# Fitting a two-helix minibinder to GreA

A phenylalanine on a helix of GreA, the bacterial transcription elongation factor, marks this site, among charged side chains and a neighbouring loop. Every structure here is a model, and each effect on binding is calculated, not measured.

The target: MKKPVYLTPEGLKRLQDELNHLKTVKRQEISQDFEQALEEGDLRENAGYDEARRAMWQNEARIAQLEDLLSRAVVVEGNGTFETVALGCQVELETEAGERLSLSIVGSHEADIFSGKISDESPLGQALLGKKVGDVVEIKGKRGAQVYTILEIKPL

The 64-residue starting binder: MRRKRWEDMTEEERRRERRRANLREMLDYLRRILAADMRRNGGSAEFGPAERRLYERLLRLLRQ

The binder's first helix lies against GreA F34, Y49 and E60, and its second follows GreA S31, E35 and L38. Each design alters the incumbent, the best binder so far. Residues belong to the binder unless labelled as GreA's or the target's.

## Design 1: P49L

P49, in the second helix, only grazes GreA Q28. With P49L, the binder is predicted to bind far less tightly. No reliable complex emerges. So faint a contact cannot explain that; perhaps proline helps set the local backbone shape.

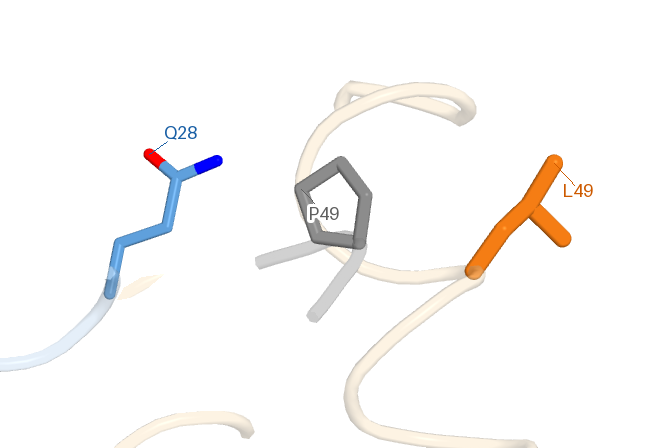
P49L near GreA Q28, with the old side chain gray, the new one orange and target residues blue. The close-ups each come from a single predicted structure, whose polar contacts are dashed; the text follows the consensus of the predictions, so the two can differ.

## Design 2: L58Q

L58, further along that helix, rests against GreA L38. After L58Q, the binder shows a large loss in predicted affinity. The model cannot place it with confidence, plausibly because a polar amide suits this greasy spot poorly.

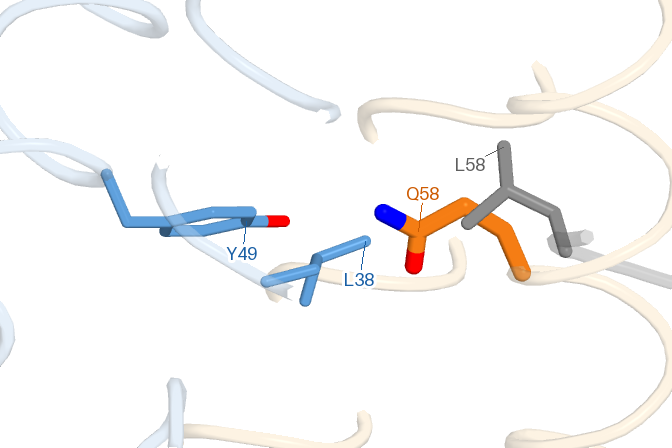
L58Q with GreA L38 and Y49.

## Design 3: N22E/R53A

N22, in the first helix, leans on GreA Y49, while R53, in the second, forms a salt bridge with GreA E35. The model suggests that N22E/R53A leaves affinity lower than before. E22 still meets the tyrosine, but A53 hardly reaches the glutamate, and L61 loses GreA L38. The missing bridge may matter, though neither change is tested alone.

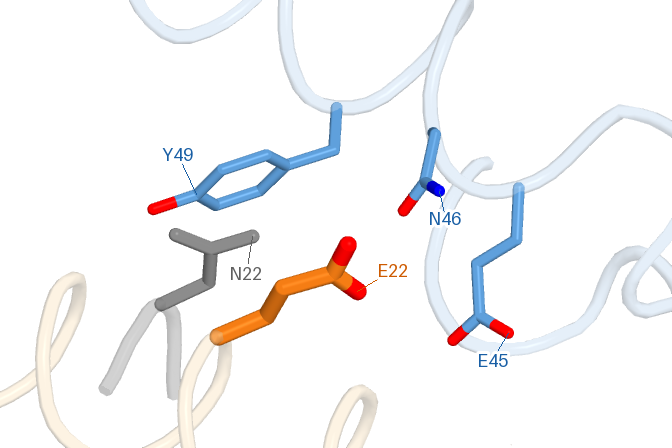
N22E with GreA E45, N46 and Y49.

## Design 4: R19N/Y29W

In the first helix, R19 brushes GreA L38 and G41, and Y29 lies against GreA F34, M56 and E60. The R19N/Y29W variant's predicted grip is much tighter, and it becomes the incumbent.

W29 keeps the tyrosine's partners, adds GreA R27 and I30, and hydrogen-bonds to GreA E60. N19 only skims GreA D42 and L43. Elsewhere, E51 gains a hydrogen bond to GreA Q28, and R15 meets the like-charged GreA R44. The broad indole, with its NH donor, looks the likelier contributor, but the changes are not separated.

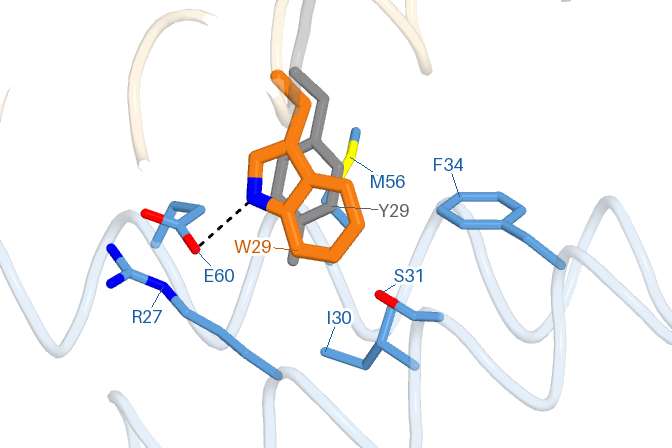
Y29W among GreA R27, I30, S31, F34, M56 and E60.

## Design 5: E51H/L54Y

In the second helix, E51 hydrogen-bonds to GreA Q28, and L54 sits against GreA S31 and F34. Versus the incumbent, E51H/L54Y is predicted to bind far worse. It finds no dependable docking position. Tyrosine may be too bulky for the leucine's place, though histidine could share the blame.

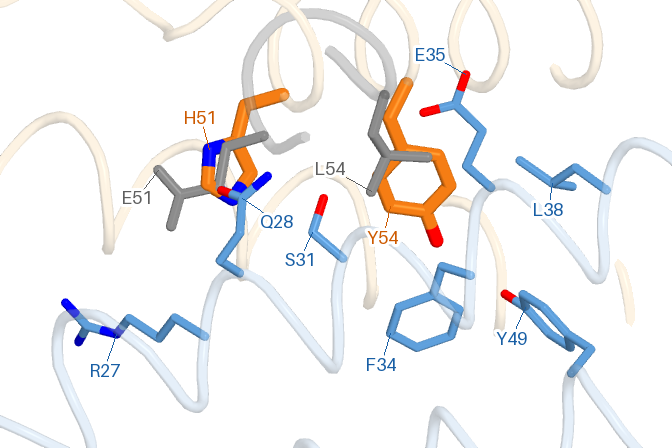
E51H/L54Y with GreA Q28, S31, F34 and their neighbours.

## Design 6: I33Q

I33, a turn beyond W29, touches GreA R27. In this binder, I33Q has essentially no effect on computed binding, and isoleucine stays. Glutamine makes the same contact, suggesting that the arginine accepts a polar neighbour as readily as a greasy one.

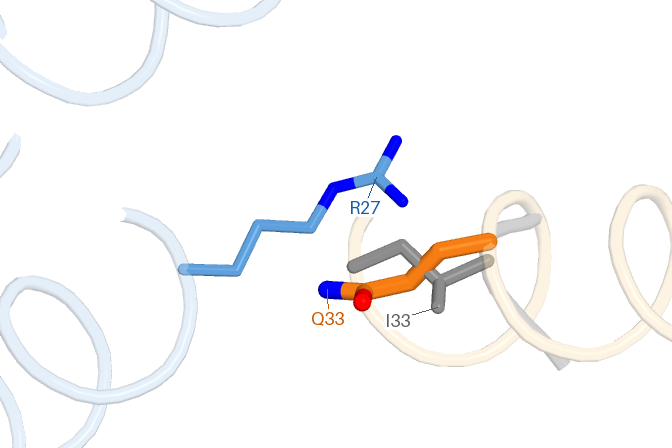
I33Q beside GreA R27.

## Design 7: R15F/M26L

In the first helix, R15 pairs with GreA D42 and sits against GreA R44, while M26 spans GreA F34, L38 and Y49. With R15F/M26L, the modelled binder holds on about as tightly, so the incumbent stands.

F15 lies along GreA D42, L43 and R44, and E12 gains a salt bridge to that arginine. L26 retains only GreA F34, and some packing elsewhere disappears. Gains at the loop may offset these losses.

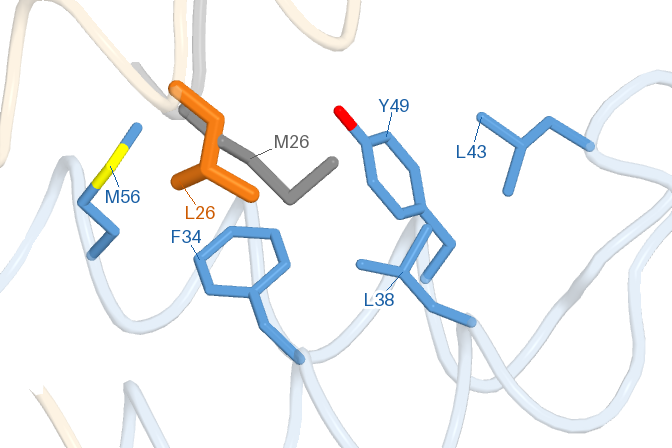
M26L with GreA F34, L38, L43, Y49 and M56.

## Design 8: E25D/L58R

E25, in the first helix, forms a salt bridge with GreA R53; L58 now just brushes GreA L38. After E25D/L58R, predicted affinity falls far below the incumbent's. The placement becomes unreliable. Aspartate may be too short for the bridge, and arginine brings charge where glutamine already fared badly.

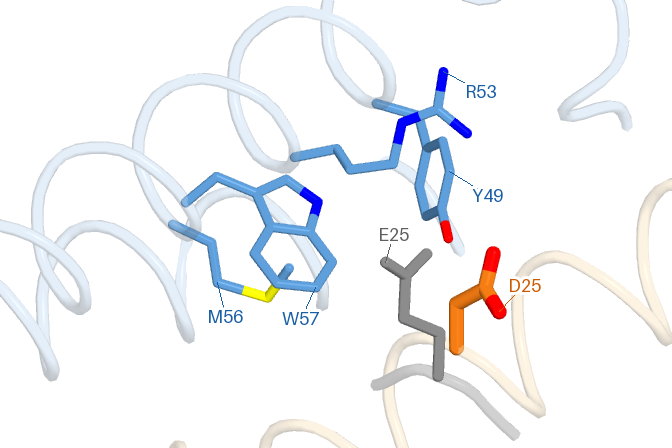
E25D with GreA Y49, R53, M56 and W57.

## Design 9: R53K

The binder's R53 lies against GreA E35 and pairs with its charge. The model suggests that R53K leaves affinity about where it was, and arginine is retained. Lysine keeps the packing without the bridge, while R57 pairs with GreA E35 and the L54 backbone hydrogen-bonds to it. These neighbours probably compensate.

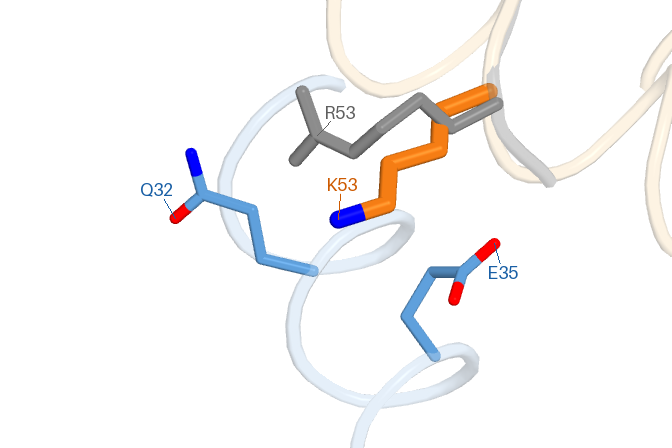
R53K with GreA Q32 and E35.

## Design 10: E25Q/M26F

E25 holds the bridge to GreA R53, and M26 nestles among GreA F34, L38 and Y49. The E25Q/M26F variant's computed grip is far looser than before. No convincing complex forms. Glutamine removes the bridging charge, and a rigid ring may not fit where methionine bends; either could be responsible.

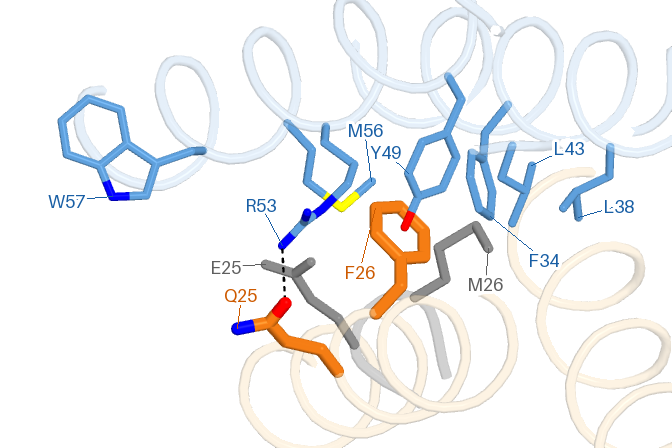
E25Q/M26F with GreA F34, L38, Y49, R53 and their neighbours.

## Design 11: R53Y/L54R

The binder's R53 pairs with GreA E35, and L54 covers GreA S31 and F34. Versus the incumbent, R53Y/L54R is expected to bind much worse. The model settles on no trustworthy arrangement. Pressing a charge against the phenylalanine is probably costly, and tyrosine cannot replace the salt bridge.

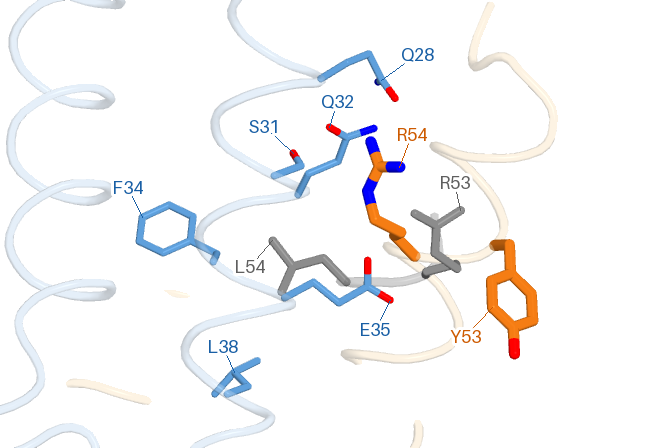
R53Y/L54R laid onto the incumbent's pose, near GreA S31, F34 and E35.

## Design 12: E51T

E51 both touches GreA Q28 and hydrogen-bonds to it. Introduced alone, E51T impairs predicted binding. Threonine nevertheless hydrogen-bonds to GreA Q28 and S31, so the bonds do not explain the loss. Glutamate's length, charge or greater helix propensity may count.

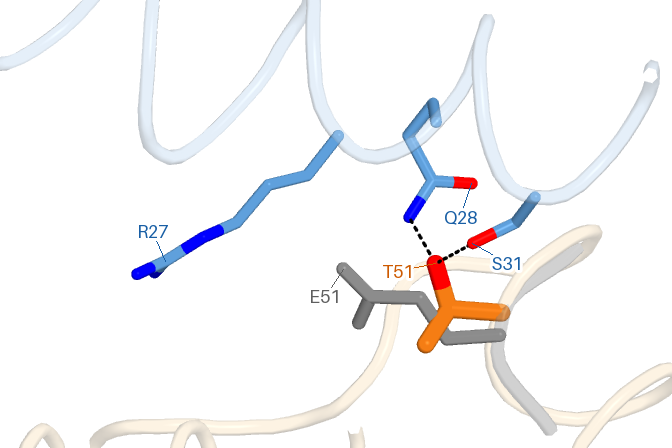
E51T with GreA R27, Q28 and S31.

## Design 13: N19L/M26H

N19 skims GreA D42 and L43, while M26 contacts GreA F34, L38 and Y49. With N19L/M26H, the binder is predicted to bind far less tightly. Its position on the target is uncertain. Both rings tried at position 26 accompany large losses, whereas leucine is tolerated, hinting at a preference for aliphatic shapes. Each comes with a second change, however.

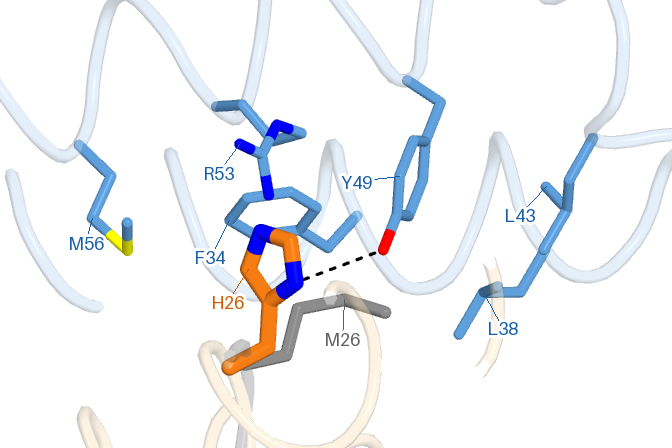
M26H with GreA F34, L38, Y49 and their neighbours.

## Design 14: N22K/L23I

N22 hydrogen-bonds to GreA Y49, and L23 lightly touches GreA L38 and L43. After N22K/L23I, predicted affinity roughly matches the incumbent's, and neither change is kept.

K22 lies against GreA L43 and Y49, while I23 makes no lasting contact. N19 gains a hydrogen bond to the GreA G41 backbone, but E51 loses its bond to GreA Q28 and R15 leaves GreA R44. The exchanges seem to balance.

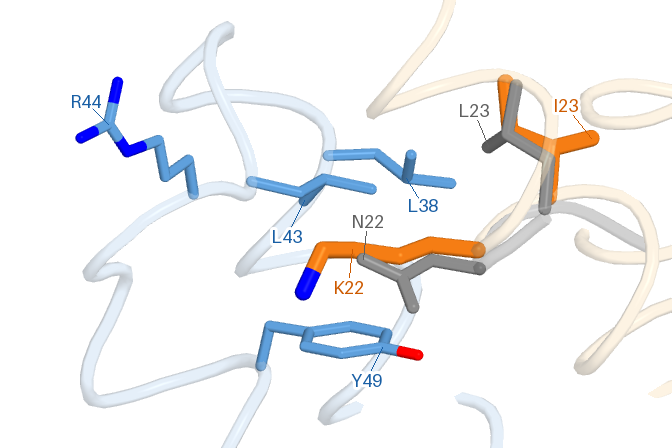
N22K/L23I with GreA L38, L43, R44 and Y49.

## Design 15: E51K/R57W

E51 bonds to GreA Q28. R57, also in the second helix, rests on GreA L38, hydrogen-bonds to its backbone and pairs with GreA E39. The model suggests that E51K/R57W leaves affinity far lower than before, and it yields no credible complex. Tryptophan cannot reproduce the salt bridge, and lysine may be repelled by nearby GreA R27.

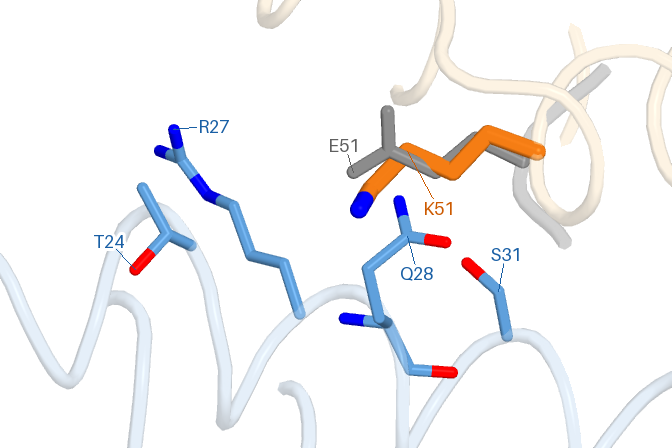
E51K laid onto the incumbent's pose, with GreA T24, R27, Q28 and S31.

## Design 16: W29N/E51H

W29 contacts GreA R27, I30, F34, M56 and E60, and E51 bonds to GreA Q28. The W29N/E51H variant's modelled grip is looser than before.

N29 has no persistent partner, and H51 rests on GreA R27 instead. M26 now reaches GreA M56 and I33 reaches GreA E60, each giving up another contact. Losing the indole probably hurts, though it is not isolated. Since histidine permits a complex here, suspicion in design 5 shifts toward L54Y.

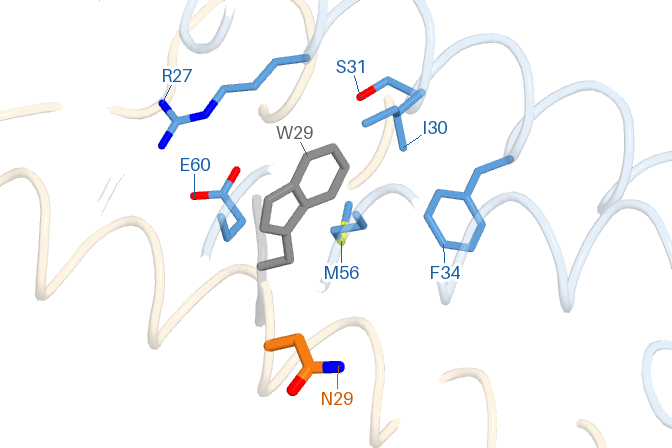
W29N with GreA R27, I30, S31, F34, M56 and E60.

## Design 17: R18E

R18, in the first helix, sits close to the like-charged R44 of the target's loop. Versus the incumbent, R18E is predicted to bind better, and it is carried forward. E18 lies against that arginine and forms a salt bridge. With only one change made, the likely explanation is simple: repulsion becomes attraction.

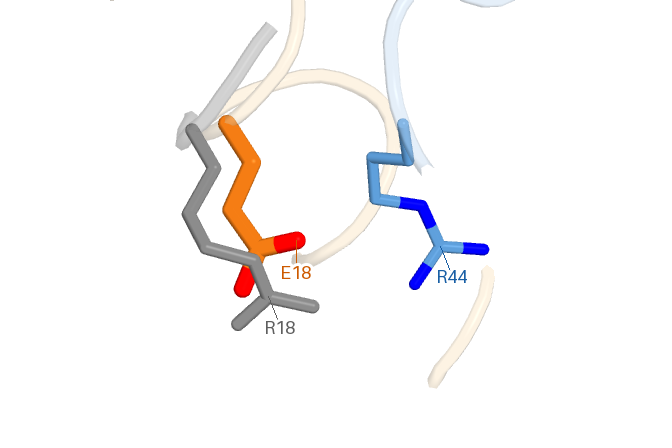
R18E beside GreA R44.

## Design 18: R40M/L58M

R40, late in the first helix, is near the positive GreA K23, and L58 grazes GreA L38. Introduced into this binder, R40M/L58M impairs computed binding.

M40 scarcely reaches the lysine, and M58 packs more fully against GreA L38, but L61 loses that leucine and R57 loses its bridge to GreA E39. These indirect losses may outweigh any relief from removing a like charge.

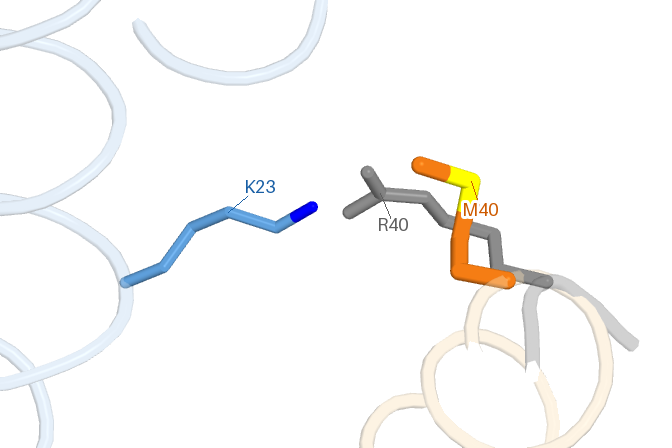
R40M beside GreA K23.

## Design 19: N22A/L23Y

N22 touches GreA L43 and Y49, hydrogen-bonding to the latter, while L23 barely reaches GreA L38 and L43. With N22A/L23Y, the binder is predicted to bind more tightly, and it becomes the incumbent.

A22 still meets GreA Y49, without the hydrogen bond, and Y23 packs against both target leucines. The ring plausibly covers surface that leucine leaves open, and alanine favors a helix, but the credit belongs to the pair.

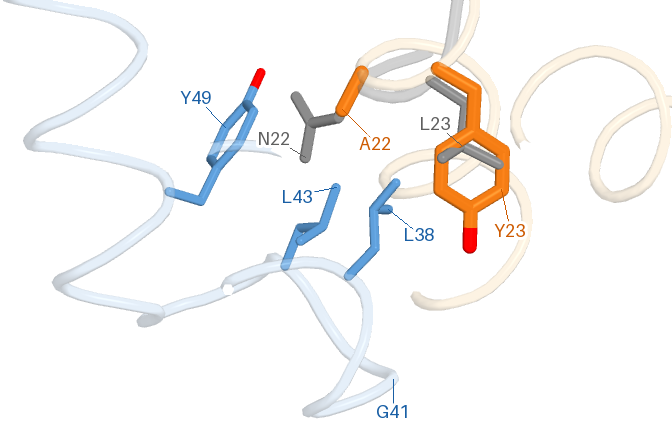
N22A/L23Y with GreA L38, G41, L43 and Y49.

## The final binder

The best design carries R18E/R19N/N22A/L23Y/Y29W. Its modelled interface is confident, and its predicted binding is far better than the starting binder's.

Its sequence: MRRKRWEDMTEEERRREENRAAYREMLDWLRRILAADMRRNGGSAEFGPAERRLYERLLRLLRQ

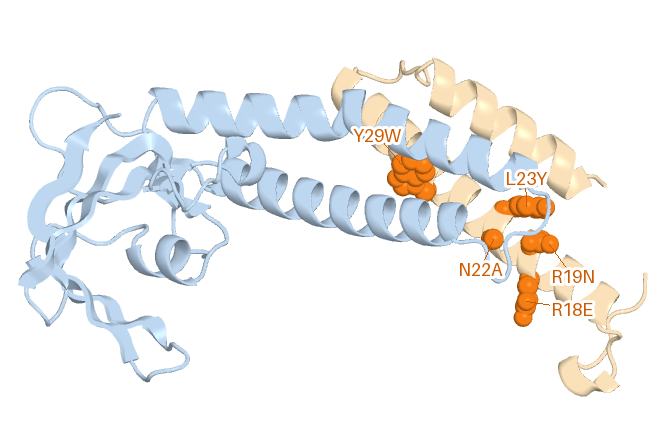
The final complex, with GreA pale blue, the binder pale orange and side chains that differ from the start as orange spheres.

## What GreA wants from a binder

The predictions favor a hydrophobic centre built around GreA F34, L38 and Y49. At binder position 29, that means a broad aromatic that also hydrogen-bonds to GreA E60. Methionine or leucine suits 26, leucine suits 54 and 58, and tyrosine at 23, paired with alanine at 22, covers GreA L38 and L43.

Around that centre, the models favor complementary charges: E18 facing GreA R44, E25 facing GreA R53, a basic residue at 53 by GreA E35, and R57 facing GreA E39. Glutamate is preferred at 51, beside GreA Q28, and in the final model N19 hydrogen-bonds to GreA D42 and the L43 backbone. Positions 15, 22 and 33 appear more forgiving.

The predictions argue against polar residues at 58, replacing P49 with leucine, and a positive charge at 18. Rings at 26, bulk or charge at 54, and shortening or neutralizing E25 also look risky, though that evidence comes only from paired changes.